Student: The target is an inhibitor I9 domain-containing protein from leotiomyceta, with this sequence: MPLYNVTLKQDAPPEELEKAKETAKSQGGTIKHEFSLIKGFTVEYPEDHVGPLQSNDHVHVEEDQEVRTQ

The starting antibody Fv, with heavy (HC) and light (LC) chains each numbered sequentially, is: VH: QVQLQQSGPRLVRPSQTLSLTCAISGDSISSQTAIWSWIRQSPSRGLEWLGRTYLSGRWKDDYAVSVKSRITVNPDTSRNQFTLQLNSVTPEDTALYYCARVRISFTTGELLIYYWGQGTLVTVSS VL: QSALTQPASVSGSPGQSITISCTGTSSDGEYIDYVSWYQQHPDKAPKVLLYETSERSSGVSSRFSGSKSGNTASLTISGLQAEDQADYHCSSQDSDRRSVFGGGTKLTVL

Predicted starting complex, target first:
Amino acid sequence: MPLYNVTLKQDAPPEELEKAKETAKSQGGTIKHEFSLIKGFTVEYPEDHVGPLQSNDHVHVEEDQEVRTQ
Amino acid sequence: QVQLQQSGPRLVRPSQTLSLTCAISGDSISSQTAIWSWIRQSPSRGLEWLGRTYLSGRWKDDYAVSVKSRITVNPDTSRNQFTLQLNSVTPEDTALYYCARVRISFTTGELLIYYWGQGTLVTVSS
Amino acid sequence: QSALTQPASVSGSPGQSITISCTGTSSDGEYIDYVSWYQQHPDKAPKVLLYETSERSSGVSSRFSGSKSGNTASLTISGLQAEDQADYHCSSQDSDRRSVFGGGTKLTVL
């Protein structure tokens, strides 16, 4: 299942990250991990689901990337 | 593909400031998932993490205790690059300097130094 | 300064297996939650071999494996080949999520 990383944009109010978590949950996402260094969380959606939670003025959303040797 | 290109002088006199630049292509310095770091390598100390800058709500930085009084790492969003300044250098600061993009694991929190610059050998001598 | 201890050198003959250790110097174990391993050939930047203690980066041979027991992580290279001759670095994070490195291990293939 795809994992998405959601992080707080520069100068965004901290509460916007909490709102994003609630939106992700309402869309069927499961919060897998919350970070301490970079403020954000990881959410997993059901197979082939790309939730309406997308990057906006307050949060950045991207798919988690696999590590590859170069 | 992310690439990191380093630039800066290779010879610095004792007591001066060492300044290096790391230009980023294939990614934005304002990436919400990246940590931008400086690491150096010498025969006597091996690999040594120096410091980082990253964007998490605001720009943050962390520095190694050993250099914290002399170091600054700055982002430059307009040029998509970040810099290292190390003040009051001595011959002990002679090393191969690397910039790096660090990946954070969003399942474990592990920091992985995934993309490395080409390295800049800086000699501090009279 | 070094929070992680590695042997300075290890050697092996082609076809054999070797293990490089990486041990935290702190008793609390926080420095050895997850370990990454980097390979460095002469005049090259390090490159990632393993992350999260045992996960191989895509494209890394299955001859490379990682494990952890207590406060010691291990990199094992089976079926040694001449191109495995390089420096190997372990890395982890301290309690403030600052990167720390071992002293490095020079592997010689005899």
């Amino acid at each position: 299942m795809p994992l998405y990383n959601v992080t707080l944009k520069q100068d965004a109010p901290p509460e916007e990250l909490e709102k994003a978590k609630e939106t992700a949950k309402s869309q069927g996402g499961t919060i897998k991990h919350e970070f301490s260094l970079i403020k954000g969380f990881t959410v997993e959606y059901p197979e082939d689901h790309v939730g309406p939670l997308q990057s906006n003025d307050h949060v950045h959303v991207e798919e988690d990337q696999e590590v590859r040797t170069q | 593909q992310v690439q990191l290109q380093q630039s800066g002088p290779r010879l610095v006199r004792p007591s001066q400031t060492l300044s290096l630049t790391c230009a980023i292509s294939g990614d934005s310095i304002s990436s919400q998932t990246a940590i931008w770091s400086w690491i150096r390598q010498s025969p006597s100390r091996g690999l040594e993490w120096l410091g980082r800058t990253y964007l998490s709500g605001r720009w943050k930085d962390d520095y190694a205790v050993s250099v914290k009084s002399r170091i600054t790492v700055n982002p430059d969003t307009s040029r998509n690059q970040f810099t290292l300044q190390l003040n009051s250098v001595t011959p002990e600061d002679t090393a191969l300097y690397y910039c790096a993009r660090v990946r954070i694991s969003f399942t474990t929190g592990e920091l992985l130094i995934y993309y490395w610059g080409q390295g800049t050998l800086v000699t501090v001598s009279s | 300064q070094s929070a992680l201890t590695q042997p300075a050198s290890v050697s092996g003959s082609p076809g054999q297996s070797i293990t490089i250790s990486c041990t935290g110097t702190s008793s609390d174990g926080e420095y050895i939650d997850y370990v990454s391993w980097y390979q460095q050939h002469p005049d090259k930047a390090p490159k990632v071999l393993l992350y999260e203690t045992s996960e191989r980066s895509s494209g890394v041979s299955s001859r490379f494996s990682g494990s952890k027991s207590g406060n010691t992580a291990s990199l094992t290279i089976s079926g040694l080949q001449a191109e495995d001759q390089a420096d190997y670095h372990c890395s982890s994070q301290d309690s403030d999520r600052r990167s720390v490195f071992g002293g490095g291990t020079k592997l010689t293939v005899l």

Tutor: All structures and outcomes here are computed predictions, untested by experiment.

Student: The first candidate is LC Y31D, in CDR-L1. What happens?

Tutor: It ranks about the same, so the start remains the running best. Neither version has a reliable position on the target, so I can't assign contacts to the ring or to the acid replacing it.

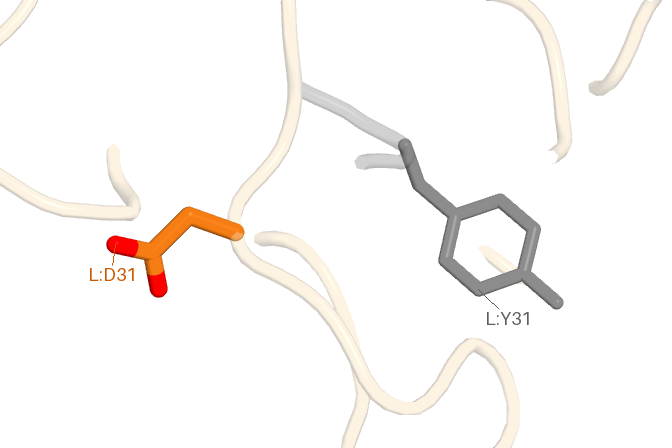
LC Y31D, with the old binder laid onto the new pose, the old side chain gray and the new orange; target residues, blue in close-ups, are too distant to appear. Only one of the repeated predictions is pictured each time, with dashes for its possible hydrogen bonds; the description keeps to bonds found in a majority of the models.

Student: And HC L111V, in CDR-H3?

Tutor: The calculation disfavors it, and leucine stays. Valine is shorter and branches closer to the backbone, but with both poses uncertain, contacts can't explain the drop.

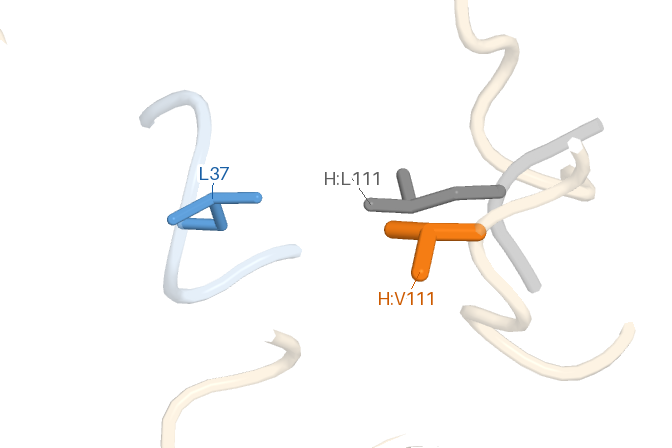
HC L111V beside target L37.

Student: What about HC T107R, in the same loop?

Tutor: Computed binding goes up, making this the running best. Where there was no dependable pose, the arginine now rests against target L3. Its long hydrocarbon stem may reach a nonpolar surface that threonine cannot.

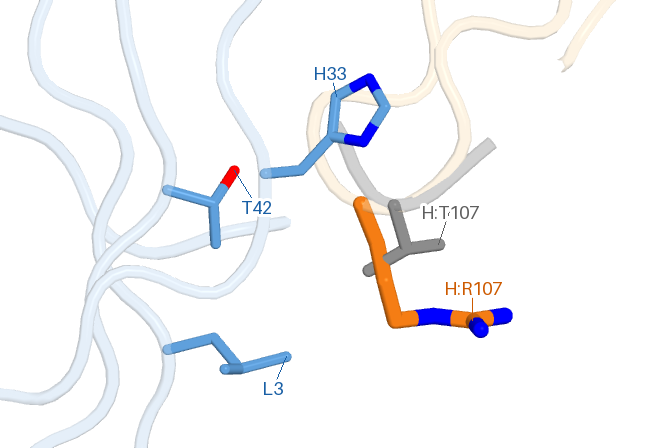
HC T107R with target L3, H33 and T42.

Student: On either side of that arginine, what does HC F106P/T108E do?

Tutor: It ranks far better, and both edits carry forward. HC F106 lay against target N5, F35 and T42, with a backbone hydrogen bond to T42; the proline sits against target V67 instead. HC 108 only grazes target H33 either way, while HC Y114 gains a hydrogen bond to the target's E66 backbone. Proline may stiffen the loop into a better fit, though neither edit is tested alone.

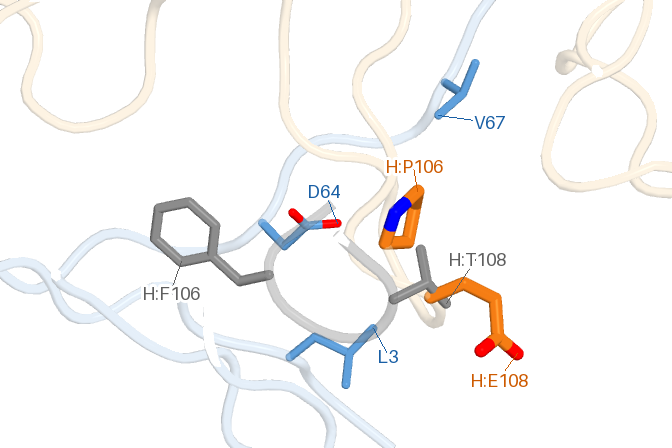
HC F106P/T108E with target L3, D64 and V67, the old binder laid onto the new pose.

Student: How does LC S57P, in CDR-L2, fare?

Tutor: It is favored and becomes the running best. Proline keeps serine's contacts with target V67 and R68 but gives up T69. HC L112 also leaves target V67, and HC S56 and Y114 lose hydrogen bonds to the target backbone at L37 and E66, respectively. These losses don't explain a gain; perhaps a more rigid loop helps.

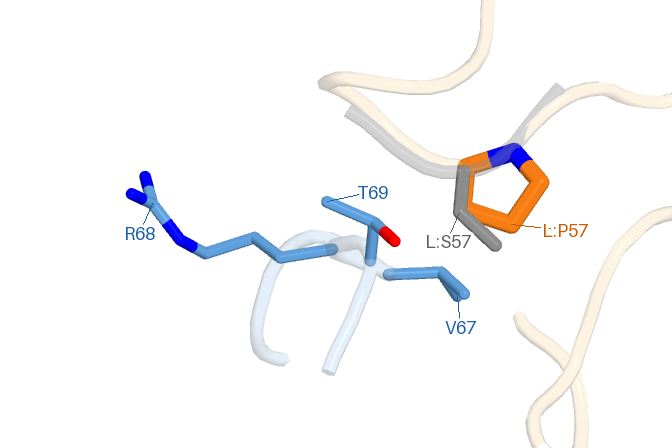
LC S57P with target V67, R68 and T69.

Student: What comes of LC R97I, in CDR-L3?

Tutor: Computed binding holds about level, so arginine stays. It hydrogen-bonds to target S36 and leans on L37, whereas isoleucine just rests against S36. That suggests the hydrogen bond is dispensable.

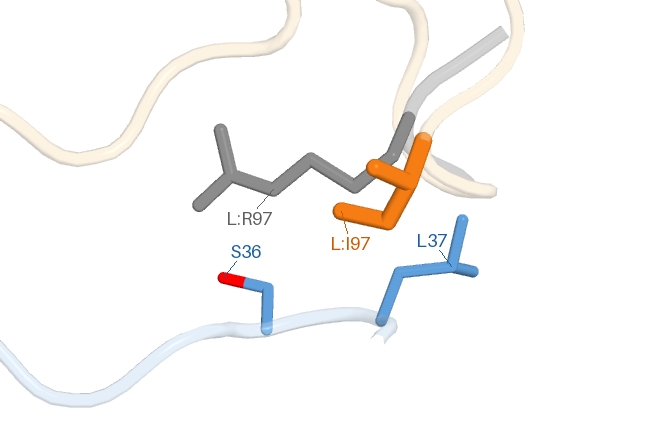
LC R97I with target S36 and L37.

Student: And HC E108S/LC R97K?

Tutor: That pair ranks worse and is dropped. HC 108 loses the backbone hydrogen bond it now makes to target H33, and the lysine keeps target L37 but loses the bond to S36. HC P106 shifts from target V67 to L3. New contacts, including HC T33 against target N5, apparently don't compensate, but I can't divide the blame between the edits.

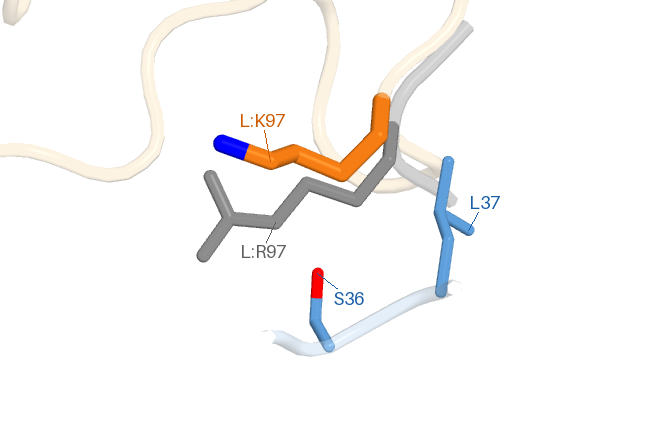
LC R97K with target S36 and L37.

Student: What if the charge is reversed, with LC R97D?

Tutor: The ranking hardly moves, and the running best stands. Like arginine, aspartate hydrogen-bonds to target S36 and touches L37, and HC S56 regains its bond to the target's L37 backbone. This position seems not to need a positive charge.

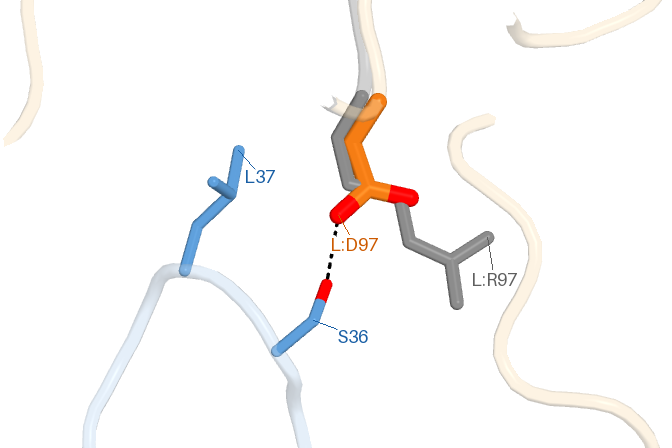
LC R97D beside target S36 and L37.

Student: How about HC Y54M, in CDR-H2?

Tutor: Computed binding falls sharply, so tyrosine is kept. Both side chains touch target L37, and the contacts alone don't account for the fall. A flat, rigid ring may support that leucine better than flexible methionine does.

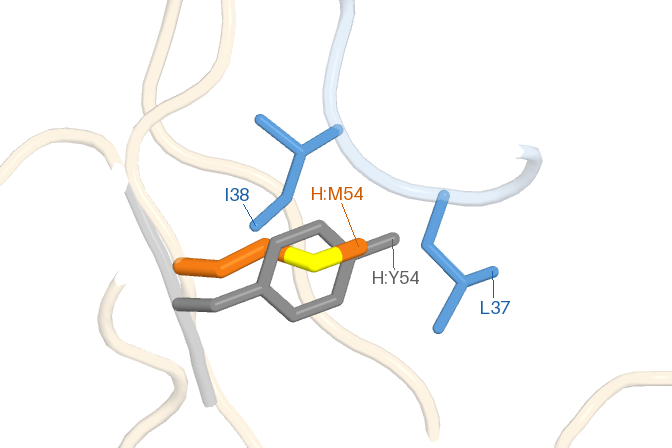
HC Y54M with target L37 and I38.

Student: And HC Y54F/LC P57F?

Tutor: It is strongly disfavored, and neither edit stays. HC F54 keeps target L37 and adds I38, but LC F57 leaves target V67 and R68 and merely brushes E66. LC S58 loses its backbone pairing with target V67, and HC Y114 its hydrogen bonds to target Q70 and the R68 backbone. Bulk at LC 57 may dislodge the target's tail, though the missing hydroxyl at HC 54 could also matter.

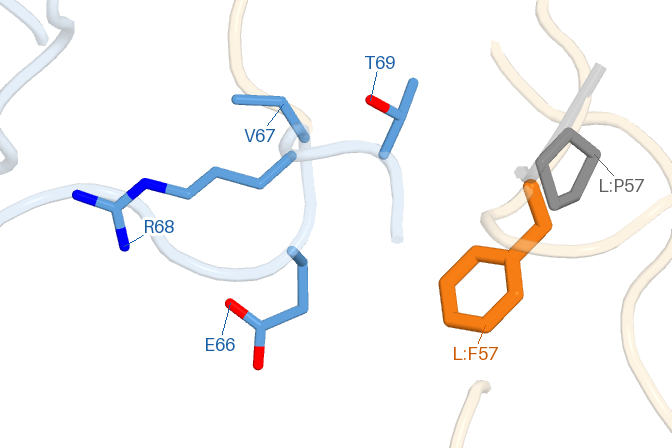
LC P57F with target E66, V67, R68 and T69.

Student: What does HC Y114S do in CDR-H3?

Tutor: It ranks about level and isn't adopted. Tyrosine lies against target V67 and Q70 and hydrogen-bonds to the tail; serine only skims R68 and Q70. Neighbors may make up the difference: HC L112 meets target V67, while LC K47 touches target Q70 and the HC W116 backbone hydrogen-bonds to it.

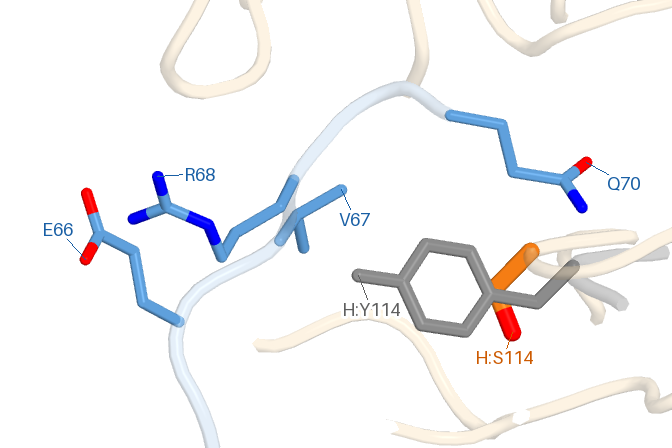
HC Y114S with target E66, V67, R68 and Q70.

Student: What about HC P106F/E108S?

Tutor: This candidate ranks far worse and is set aside. Phenylalanine trades target V67 for N5, D64 and a backbone hydrogen bond to T42, while HC 108 loses its backbone bond to target H33. The earlier pair containing HC E108S fell less, which suggests the proline matters without isolating its effect.

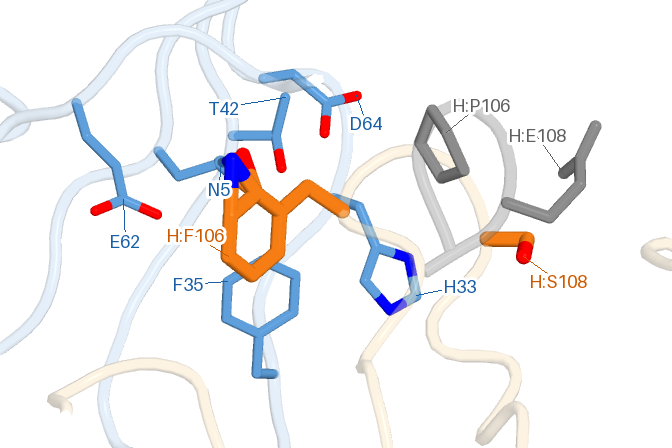
HC P106F/E108S with target N5, H33, F35, T42, E62 and D64, the old binder laid onto the new pose.

Student: And HC I104Q, also in CDR-H3?

Tutor: Computed binding goes down, so isoleucine remains. Glutamine keeps contact with target F35 and I38 and adds hydrogen bonds to the L37 and I38 backbone. However, HC R103 loses its bond to the target's Q65 backbone, HC P106 leaves target V67, and HC Q32 no longer rests on target T7. A polar amide probably suits this greasy patch less well, even with its new bonds.

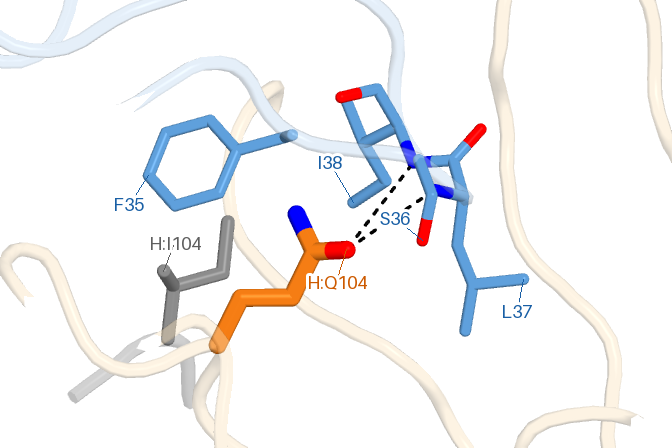
HC I104Q with target F35, S36, L37 and I38.

Student: How does HC L111Y compare?

Tutor: The calculation has no clear preference, and leucine stays. Tyrosine preserves the contact with target L37 and adds hydrogen bonds to the backbone of L37 and I38. Those may only repay the cost of taking polar groups out of water.

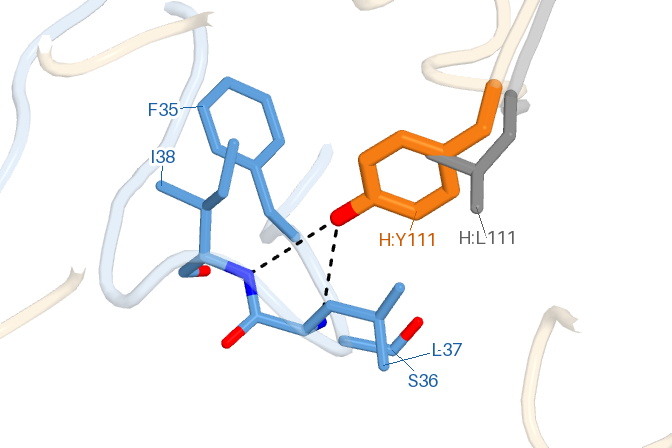
HC L111Y with target F35, S36, L37 and I38.

Student: What happens with HC Q32E/LC P57W, in CDR-H1 and CDR-L2?

Tutor: Computed binding drops steeply, and both are discarded. Glutamate still touches target T7 but loses glutamine's contact with K9 and its hydrogen bonds to T7 and the L8 backbone. Tryptophan sits on target E66 instead of V67 and R68. HC R103 gains a salt bridge to target E66 but loses its Q65 bond, and HC Y114 loses target V67 and the R68 bond. Again a large ring at LC 57 accompanies a disturbed tail, though either edit could be responsible.

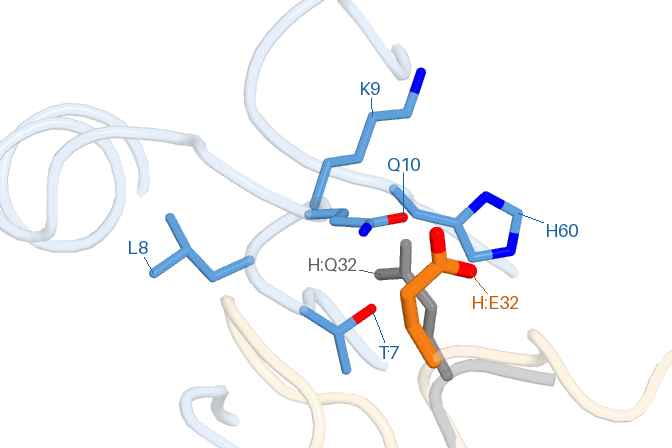
HC Q32E with target T7, L8, K9, Q10 and H60.

Student: And HC Q32P/LC R97H?

Tutor: It ranks better and becomes the running best. Proline gives up glutamine's hydrogen bonds and nestles against target T7 and H60. Histidine lies against target S36 and L37 without arginine's hydrogen bond. The HC S105 backbone gains a bond to target H33, and HC K60 is no longer close to target K39. Snugger packing and less repulsion between positive charges may both help, but neither edit can take sole credit.

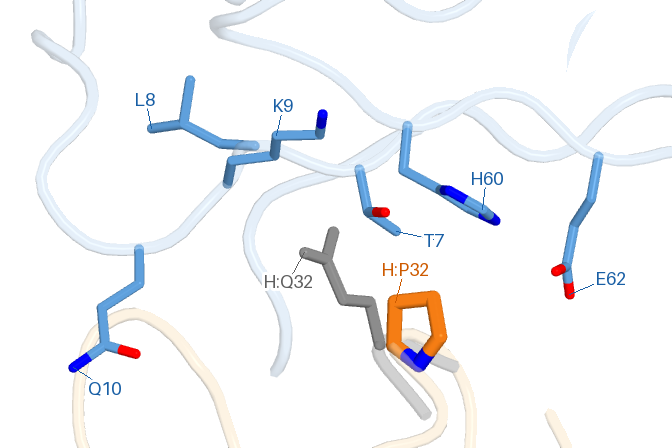
HC Q32P with target T7, L8, K9, Q10, H60 and E62.

Student: Which design is best overall?

Tutor: That one, which ranks far better than the start and has a confidently predicted interface. It carries HC Q32P/F106P/T107R/T108E and LC S57P/R97H.

Its sequence is: VH: QVQLQQSGPRLVRPSQTLSLTCAISGDSISSPTAIWSWIRQSPSRGLEWLGRTYLSGRWKDDYAVSVKSRITVNPDTSRNQFTLQLNSVTPEDTALYYCARVRISPREGELLIYYWGQGTLVTVSS VL: QSALTQPASVSGSPGQSITISCTGTSSDGEYIDYVSWYQQHPDKAPKVLLYETSERPSGVSSRFSGSKSGNTASLTISGLQAEDQADYHCSSQDSDHRSVFGGGTKLTVL

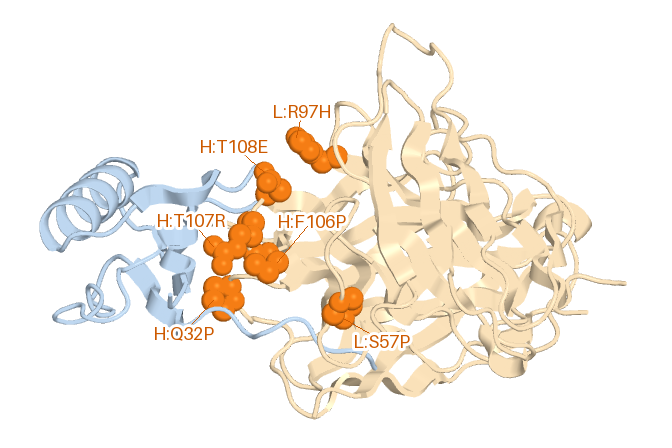
The whole final complex, with the target pale blue, the binder pale orange and side chains that differ from the start as orange spheres.

Student: So what does this target want from a binder?

Tutor: The predictions favor nonpolar cover for the target loop bearing F35, L37 and I38, with tyrosine at HC 54, isoleucine at HC 104, and leucine or tyrosine at HC 111. Nearby, LC 97 accepts varied chemistry.

They also favor a close fit along the target's tail. Prolines at HC 106 and LC 57 join LC Y51 around target V67, LC S58 pairs with the tail's backbone, and HC R103 forms a salt bridge with target D64. HC Y114 holds the tail too, but appears replaceable. Elsewhere, arginine is preferred to threonine at HC 107, and proline at HC 32, against target T7 and H60, is favored together with LC H97.

The calculation argues against methionine at HC 54, glutamine at HC 104 and, in the uncertain starting pose, valine at HC 111. From paired edits only, it also discourages large rings at LC 57 or HC 106 and serine at HC 108. Added hydrogen bonds alone don't reliably raise predicted binding; compact nonpolar contacts and well-shaped loops seem to count for more.